Substitution variants of a minibinder against 7,8-dihydroneopterin aldolase

The target was 7,8-dihydroneopterin aldolase from Gammaproteobacteria.

Target sequence: MDIVFVQGLKVDTVIGIYDWEKKIRQDIVLDIEMSSDIAAAAETDHIDQALNYKNVCKRVASFVRESKFELVETLAERICQIILNEFNVHWVKLKLNKGEAITGAEGVGVIIERSKS

Starting binder sequence: QSELERLREEMREALELVEEMLENSTYDEFIEAMQRDKKFRRMLMYAHSEYVSSGGDLSGYEEYDEELKRLIVEMMEAYIEMVRRAQQ

In silico complex, binder last:
Amino acid sequence: MDIVFVQGLKVDTVIGIYDWEKKIRQDIVLDIEMSSDIAAAAETDHIDQALNYKNVCKRVASFVRESKFELVETLAERICQIILNEFNVHWVKLKLNKGEAITGAEGVGVIIERSKS
Amino acid sequence: QSELERLREEMREALELVEEMLENSTYDEFIEAMQRDKKFRRMLMYAHSEYVSSGGDLSGYEEYDEELKRLIVEMMEAYIEMVRRAQQ
Repeated sequence: MDIVFVQGLKVDTVIGIYDWEKKIRQDIVLDIEMSSDIAAAAETDHIDQALNYKNVCKRVASFVRESKFELVETLAERICQIILNEFNVHWVKLKLNKGEAITGAEGVGVIIERSKS
Repeated sequence: QSELERLREEMREALELVEEMLENSTYDEFIEAMQRDKKFRRMLMYAHSEYVSSGGDLSGYEEYDEELKRLIVEMMEAYIEMVRRAQQ
């Protein structure tokens, strides 16, 4: 399975359960791996035949920027569903890093993997 | 121990800031400070998490010395008072 990836997509959002978290914006970092048919795109050498990961990034960033979920799990699930439902992607793996929410750790977050049935 | 000493010192600095803002700042100004200062935000998150988990009573927390326990509770009490004042 061929994979196209986006690493280090930084987006500010509102995320968390505490009242003060709901009033500030925090950066999260997304690493996204998506299924792609790279061989088919290479046969024609046309950008229209490749997974347009730039458009995926724009759509995901816009969604995340406007969101205000309490749980990172919810945000991550919604991101994966956007990618699977709105783009020609059949499998996605997402790492969502909320950053320094736990003392002693450089980051905390989730890694989830989703496929179309 | 230097990790615990560092945590205590950072918590003390954060408490001093919360107490200053309780006396001299609006809640909106406090939120702006949280937005701007990642170390301060980290210390408040830490204290808030520990306070909620313990129900406000850290007496059973063996990993913390008595000063750190006091700093956490006092910071959260100052924060709660600031919220209370903002709500009228």

All complexes were modelled and all binding outcomes predicted from them; nothing was measured.

The variant combining L7V and R41E was predicted to come out behind the starting design. Binder Arg41 had packed against target Trp20 and Ile24, while binder Leu7 only grazed target Thr103. The variant could not be placed reliably on the target, and the effects of the two substitutions were not separated.

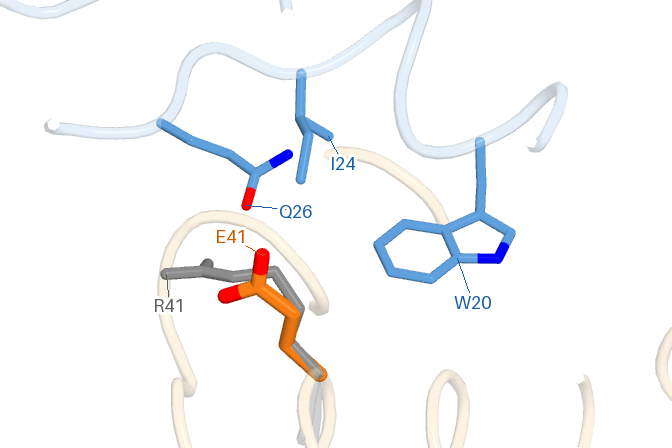
R41E, overlaid on the earlier pose near target Trp20, Ile24 and Gln26, with the old side chain gray, the new one orange and target residues blue. Only one of the repeated predictions is pictured each time, with dashes for its possible hydrogen bonds; the discussion ignores those that don't recur across predictions.

The R41L variant lost predicted affinity. No dependable binding mode emerged, but branched leucine may lack the reach that let arginine lie against target Trp20 and Ile24.

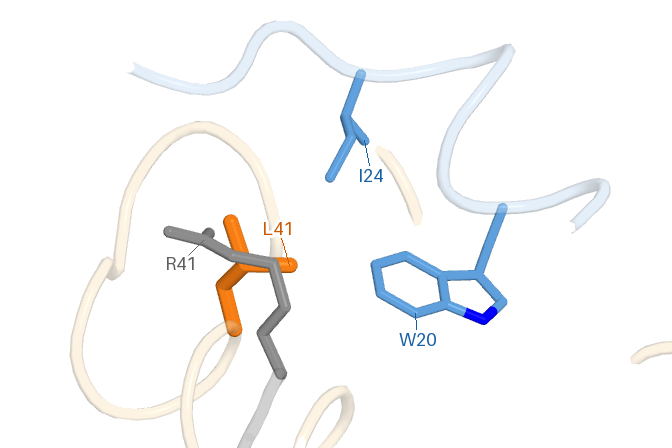
R41L beside target Trp20 and Ile24.

Relative to the starting design, L44V made the modelled interaction weaker. Leu44, on the binder's third helix, had rested against target Trp20. The shorter valine might not reach the indole ring, although the variant's placement was too uncertain to confirm this.

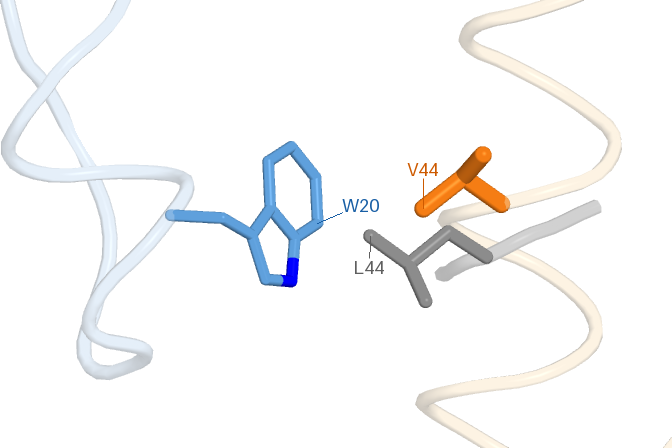
L44V beside target Trp20.

The Y27L substitution reduced predicted affinity. Tyr27, on the binder's second helix, had hydrogen-bonded to target Asp19 and leaned against target Lys23. The new complex was poorly defined, but a leucine side chain cannot supply that hydrogen bond.

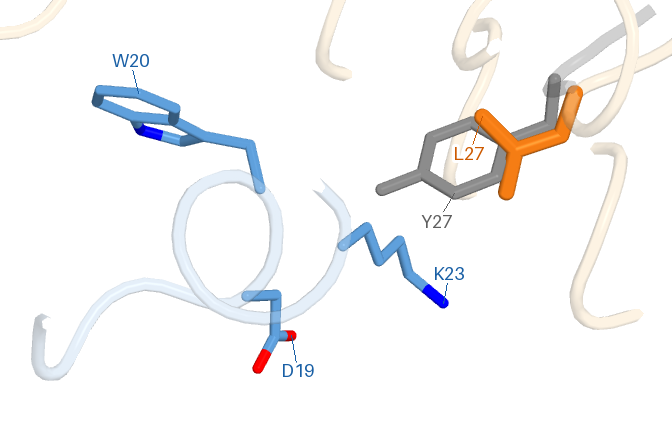
Y27L with target Asp19, Trp20 and Lys23.

For Q35V with H48N, computed affinity went down. Binder Gln35 had contacted target Ile24 and hydrogen-bonded to the backbone of target Arg25; binder His48 had packed against target Tyr18 and hydrogen-bonded to target Trp20. Either shorter replacement could have broken these contacts, but no reliable pose was obtained. The starting design remained the best so far.

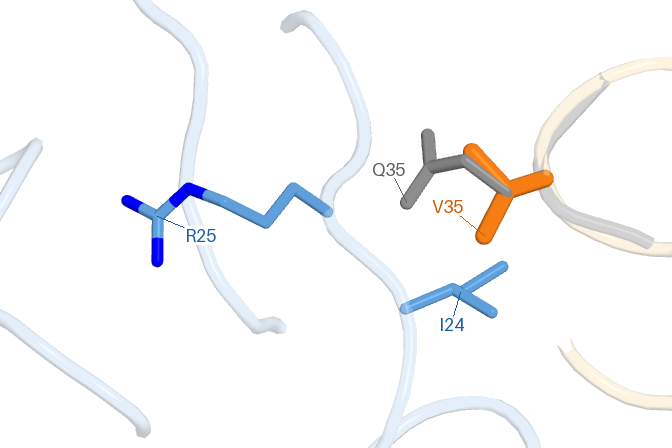
Q35V, overlaid on the earlier pose near target Ile24 and Arg25.

Calculations indicated that E50D strongly favored complex formation. Glu50, on the binder's third helix, had made no consistent target contact, whereas aspartate brushed target Thr103. Elsewhere, binder Tyr46 gained packing against target Ala101, and binder Tyr64 a hydrogen bond to target Thr103. The shorter side chain, carrying the same charge, may have let this target loop settle against the binder. E50D was carried forward.

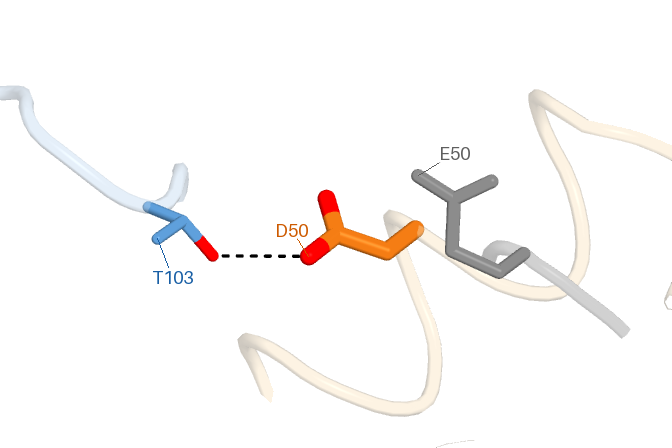
E50D beside target Thr103.

Y46A with H48M was predicted to fall far behind the best design so far. Binder Tyr46 had covered the target loop from Glu100 to Thr103, and binder His48 had engaged target Tyr18 and Trp20. With both rings removed, the binder had no trustworthy placement, and the loss could not be apportioned.

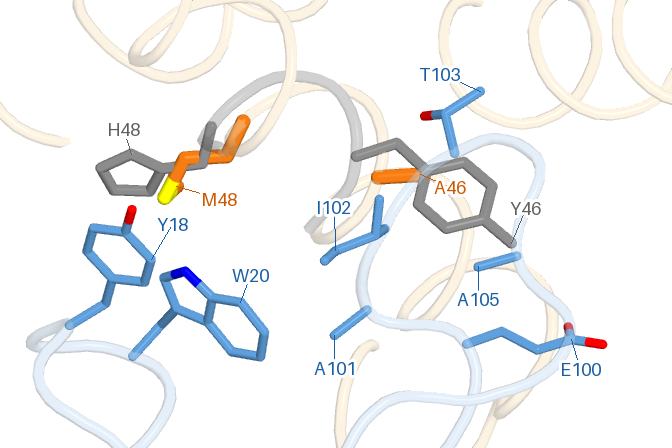
Y46A and H48M with target Tyr18, Trp20 and Glu100 through Thr103.

The H48F variant lost a great deal of predicted affinity. Phenylalanine packed against target Tyr18 and Trp20 but lacked the ring nitrogen needed for histidine's hydrogen bond to the latter. Binder Met45 also lost contact with target Tyr18 and Glu21. An aromatic ring alone therefore seemed insufficient at this position.

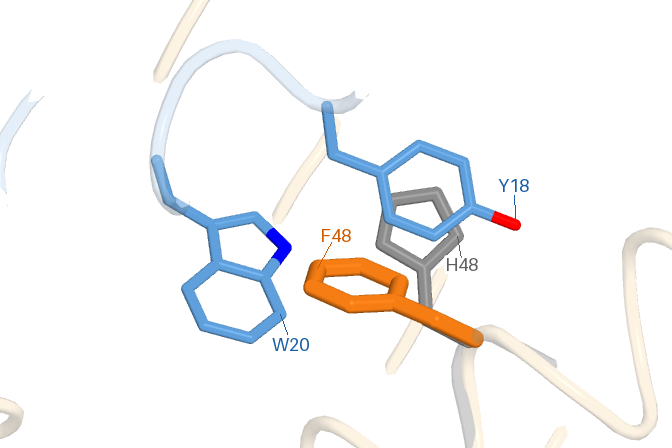
H48F with target Tyr18 and Trp20.

Relative to the best design so far, M34L made the modelled interaction stronger. Both methionine and leucine packed against target Trp20 from the binder's second helix, so the contacts did not explain the gain. Possibly the less flexible leucine gave up less freedom on binding. M34L was retained alongside E50D.

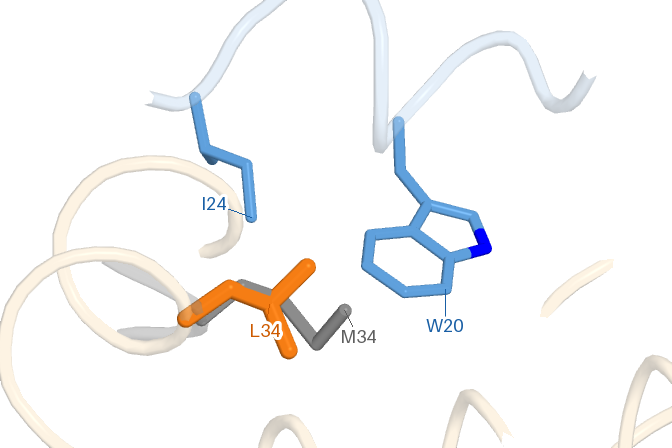
M34L with target Trp20 and Ile24.

Together, the I31L and R42E substitutions sharply reduced predicted affinity. Binder Leu31 kept isoleucine's contacts with target Trp20 and Lys23 and added target Ile24, although binder Tyr27 no longer packed against that lysine. Binder Arg42 had formed a salt bridge with target Glu100, and its replacement brought two negative charges close together. Repulsion was a plausible cause, but neither substitution was examined alone.

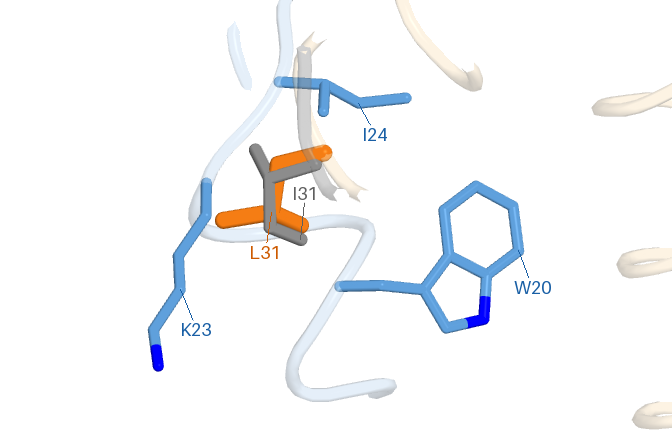
I31L with target Trp20, Lys23 and Ile24.

With Y46A alone, computed affinity dropped. Where tyrosine had spread across target Glu100 through Thr103, alanine only skimmed Ala101 and Thr103. New packing of binder Val52 against target Tyr18, and of binder Tyr64 against target Thr103, apparently did not make up for the missing ring.

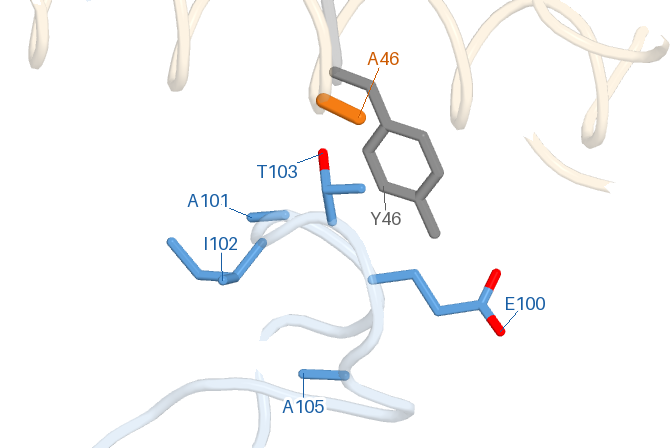
Y46A with target Glu100 through Thr103 and Ala105.

Calculations indicated that M45A with S49N favored complex formation. Binder Met45 had touched target Tyr18, Trp20, Glu21 and Ala101, of which alanine kept only Trp20. One helical turn away, binder Ser49 had scarcely reached the target, whereas asparagine packed against target Tyr18 and Ile102 and hydrogen-bonded to both that tyrosine and the backbone of target Ala101. Binder Val52 and Tyr64 also gained packing against target Tyr18 and Thr103, respectively. Alanine may have made room for the amide to bridge the two target loops, though the individual contributions were unknown. Both substitutions were carried forward.

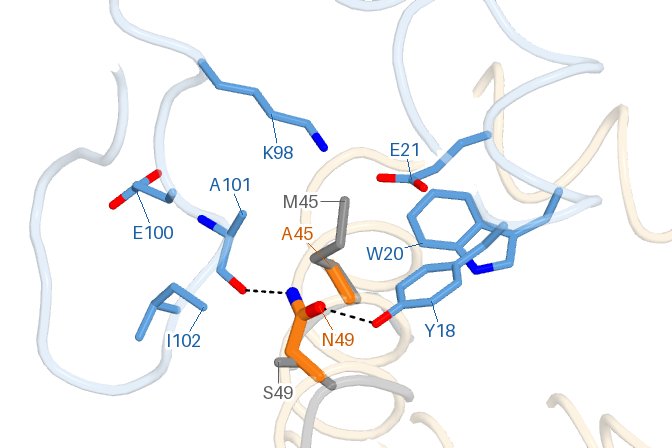
M45A and S49N with target residues including Tyr18, Trp20, Glu21, Ala101 and Ile102.

L7V with H48W was predicted to trail the best design so far by a wide margin. Binder position 7 kept its marginal contact with target Thr103. Binder Trp48 packed against and hydrogen-bonded to target Tyr18, but histidine's bond to target Trp20 was gone. Binder Asn49 and Val52 also lost their packing against target Tyr18, and binder Tyr64 its bond to target Thr103. The bulky indole may have displaced its neighbors, although its effect was not isolated.

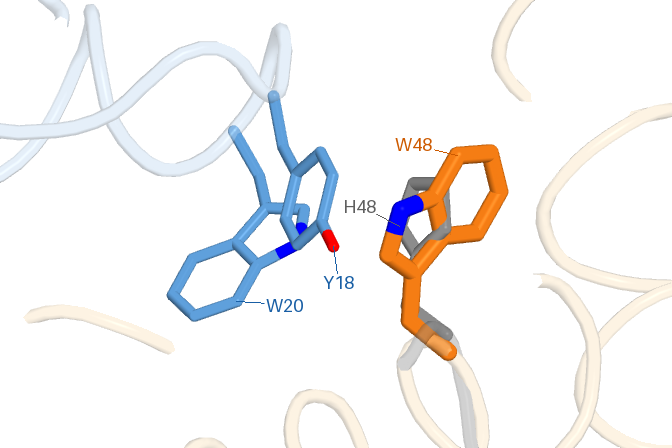
H48W with target Tyr18 and Trp20.

The variant carrying Q35F and R41M lost much of its predicted affinity. Phenylalanine could not reproduce glutamine's hydrogen bond to the backbone of target Arg25, and methionine replaced the arginine that had lain against target Trp20 and Ile24. The resulting pose was too uncertain to show which change mattered more.

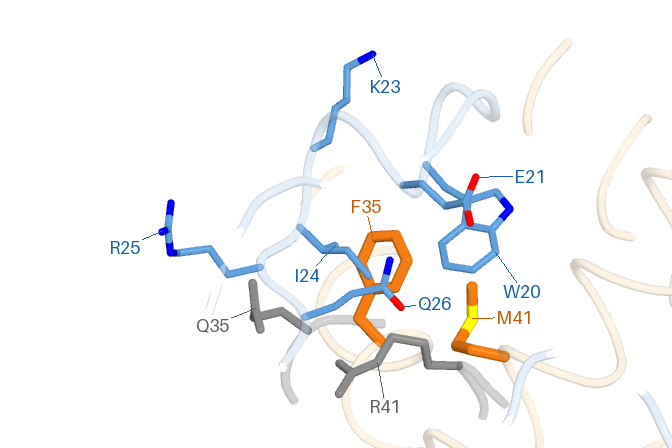
Q35F and R41M, overlaid on the earlier pose near target residues including Trp20, Ile24 and Arg25.

Relative to the best design so far, L34V with H48V made the modelled interaction much weaker. Binder Val34 still met target Trp20 and added target Ile24. Binder Val48 packed against target Tyr18 and Trp20 without histidine's hydrogen bond. The missing bond echoed H48F, but L34V may also have contributed.

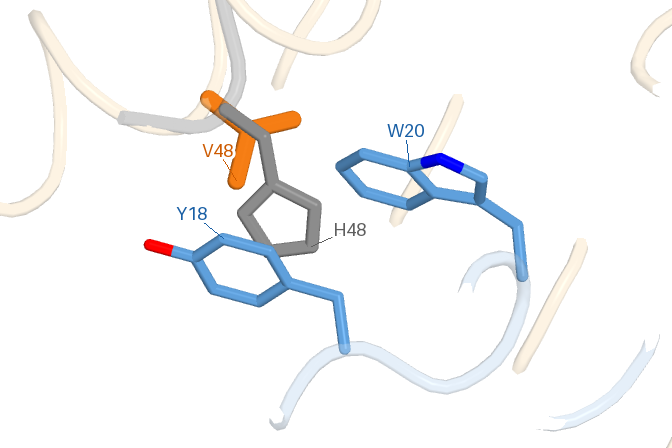
H48V with target Tyr18 and Trp20.

The Y46L substitution greatly reduced predicted affinity. Leucine kept tyrosine's contacts with target Ala101 and Ile102 but not Thr103, and binder Asn49 stopped packing against target Ile102. Taken with Y46A, this suggested that the target loop was better matched by a broad aromatic side chain than by a smaller aliphatic one.

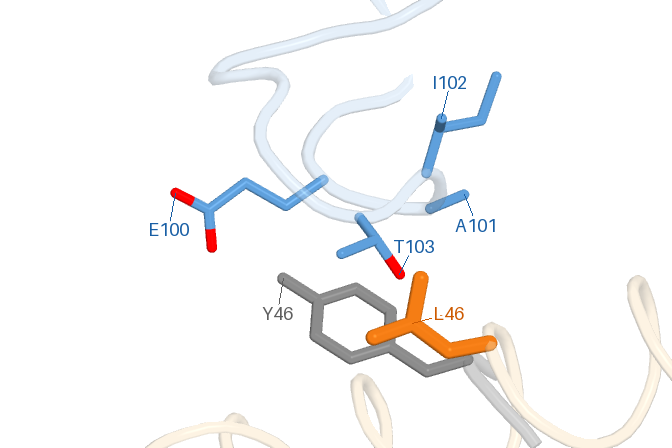
Y46L with target Glu100 through Thr103.

For Y79W, computed affinity declined. Both tyrosine and tryptophan packed against target Trp20 from the binder's fourth helix, so the contacts left the result unexplained. The larger ring may have fitted less comfortably among its neighbors.

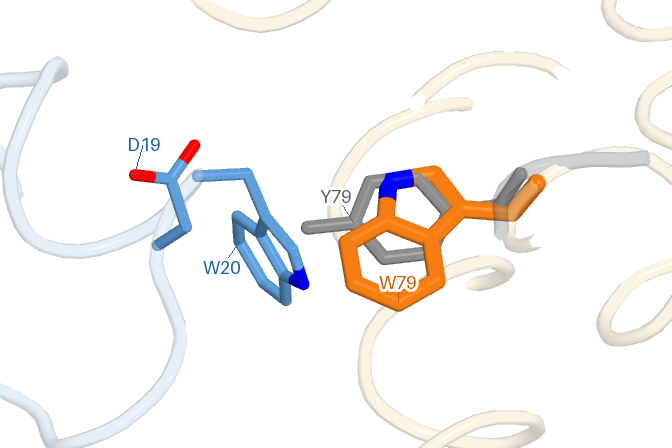
Y79W with target Asp19 and Trp20.

The best design overall carried M34L, M45A, S49N and E50D and was predicted to bind far better than the starting design. Its interface was modelled with confidence and included a hydrogen bond from binder Asp50 to target Thr103.

Final binder sequence: QSELERLREEMREALELVEEMLENSTYDEFIEALQRDKKFRRMLAYAHNDYVSSGGDLSGYEEYDEELKRLIVEMMEAYIEMVRRAQQ

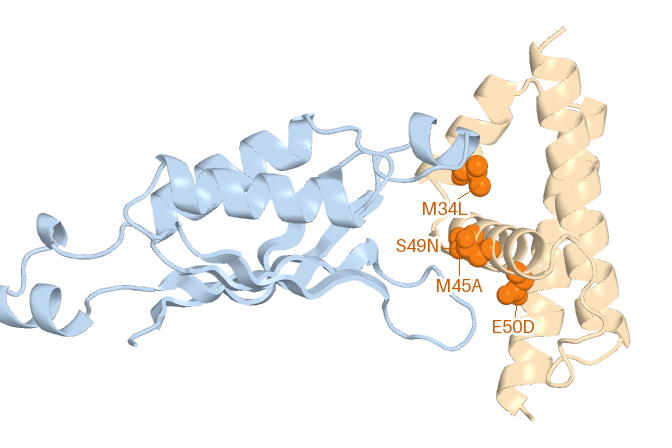
The final complex, with the target pale blue, the binder pale orange and side chains that differ from the start shown as orange spheres.

Overall, the predictions favored a binder that surrounded target Trp20, here with Ile31, Leu34, Arg41, Leu44, Ala45 and Tyr79. Shape appeared to matter as well as hydrophobicity: leucine ranked above methionine at binder position 34 and above valine at 44, arginine above leucine at 41, and tyrosine above tryptophan at 79. Beside this cluster, binder Tyr27 and Gln35 supplied hydrogen bonds to target Asp19 and the Arg25 backbone. Histidine was favored at binder position 48, where it combined packing against target Tyr18 with a hydrogen bond to target Trp20. Every variant that replaced it ranked lower, although only H48F did so as a single substitution.

Along the target loop from Glu100 to Thr103, the predictions favored a positive charge at binder position 42, tyrosine at 46, asparagine at 49 paired with alanine at 45, and aspartate over glutamate at 50. Binder Tyr64 and Val52 added contacts with target Thr103 and Tyr18, respectively. The predictions disfavored variants that exchanged the hydrogen-bonding side chains at binder positions 27, 35 or 48 for nonpolar ones, trimmed the ring at 46, or placed a negative charge next to target Glu100.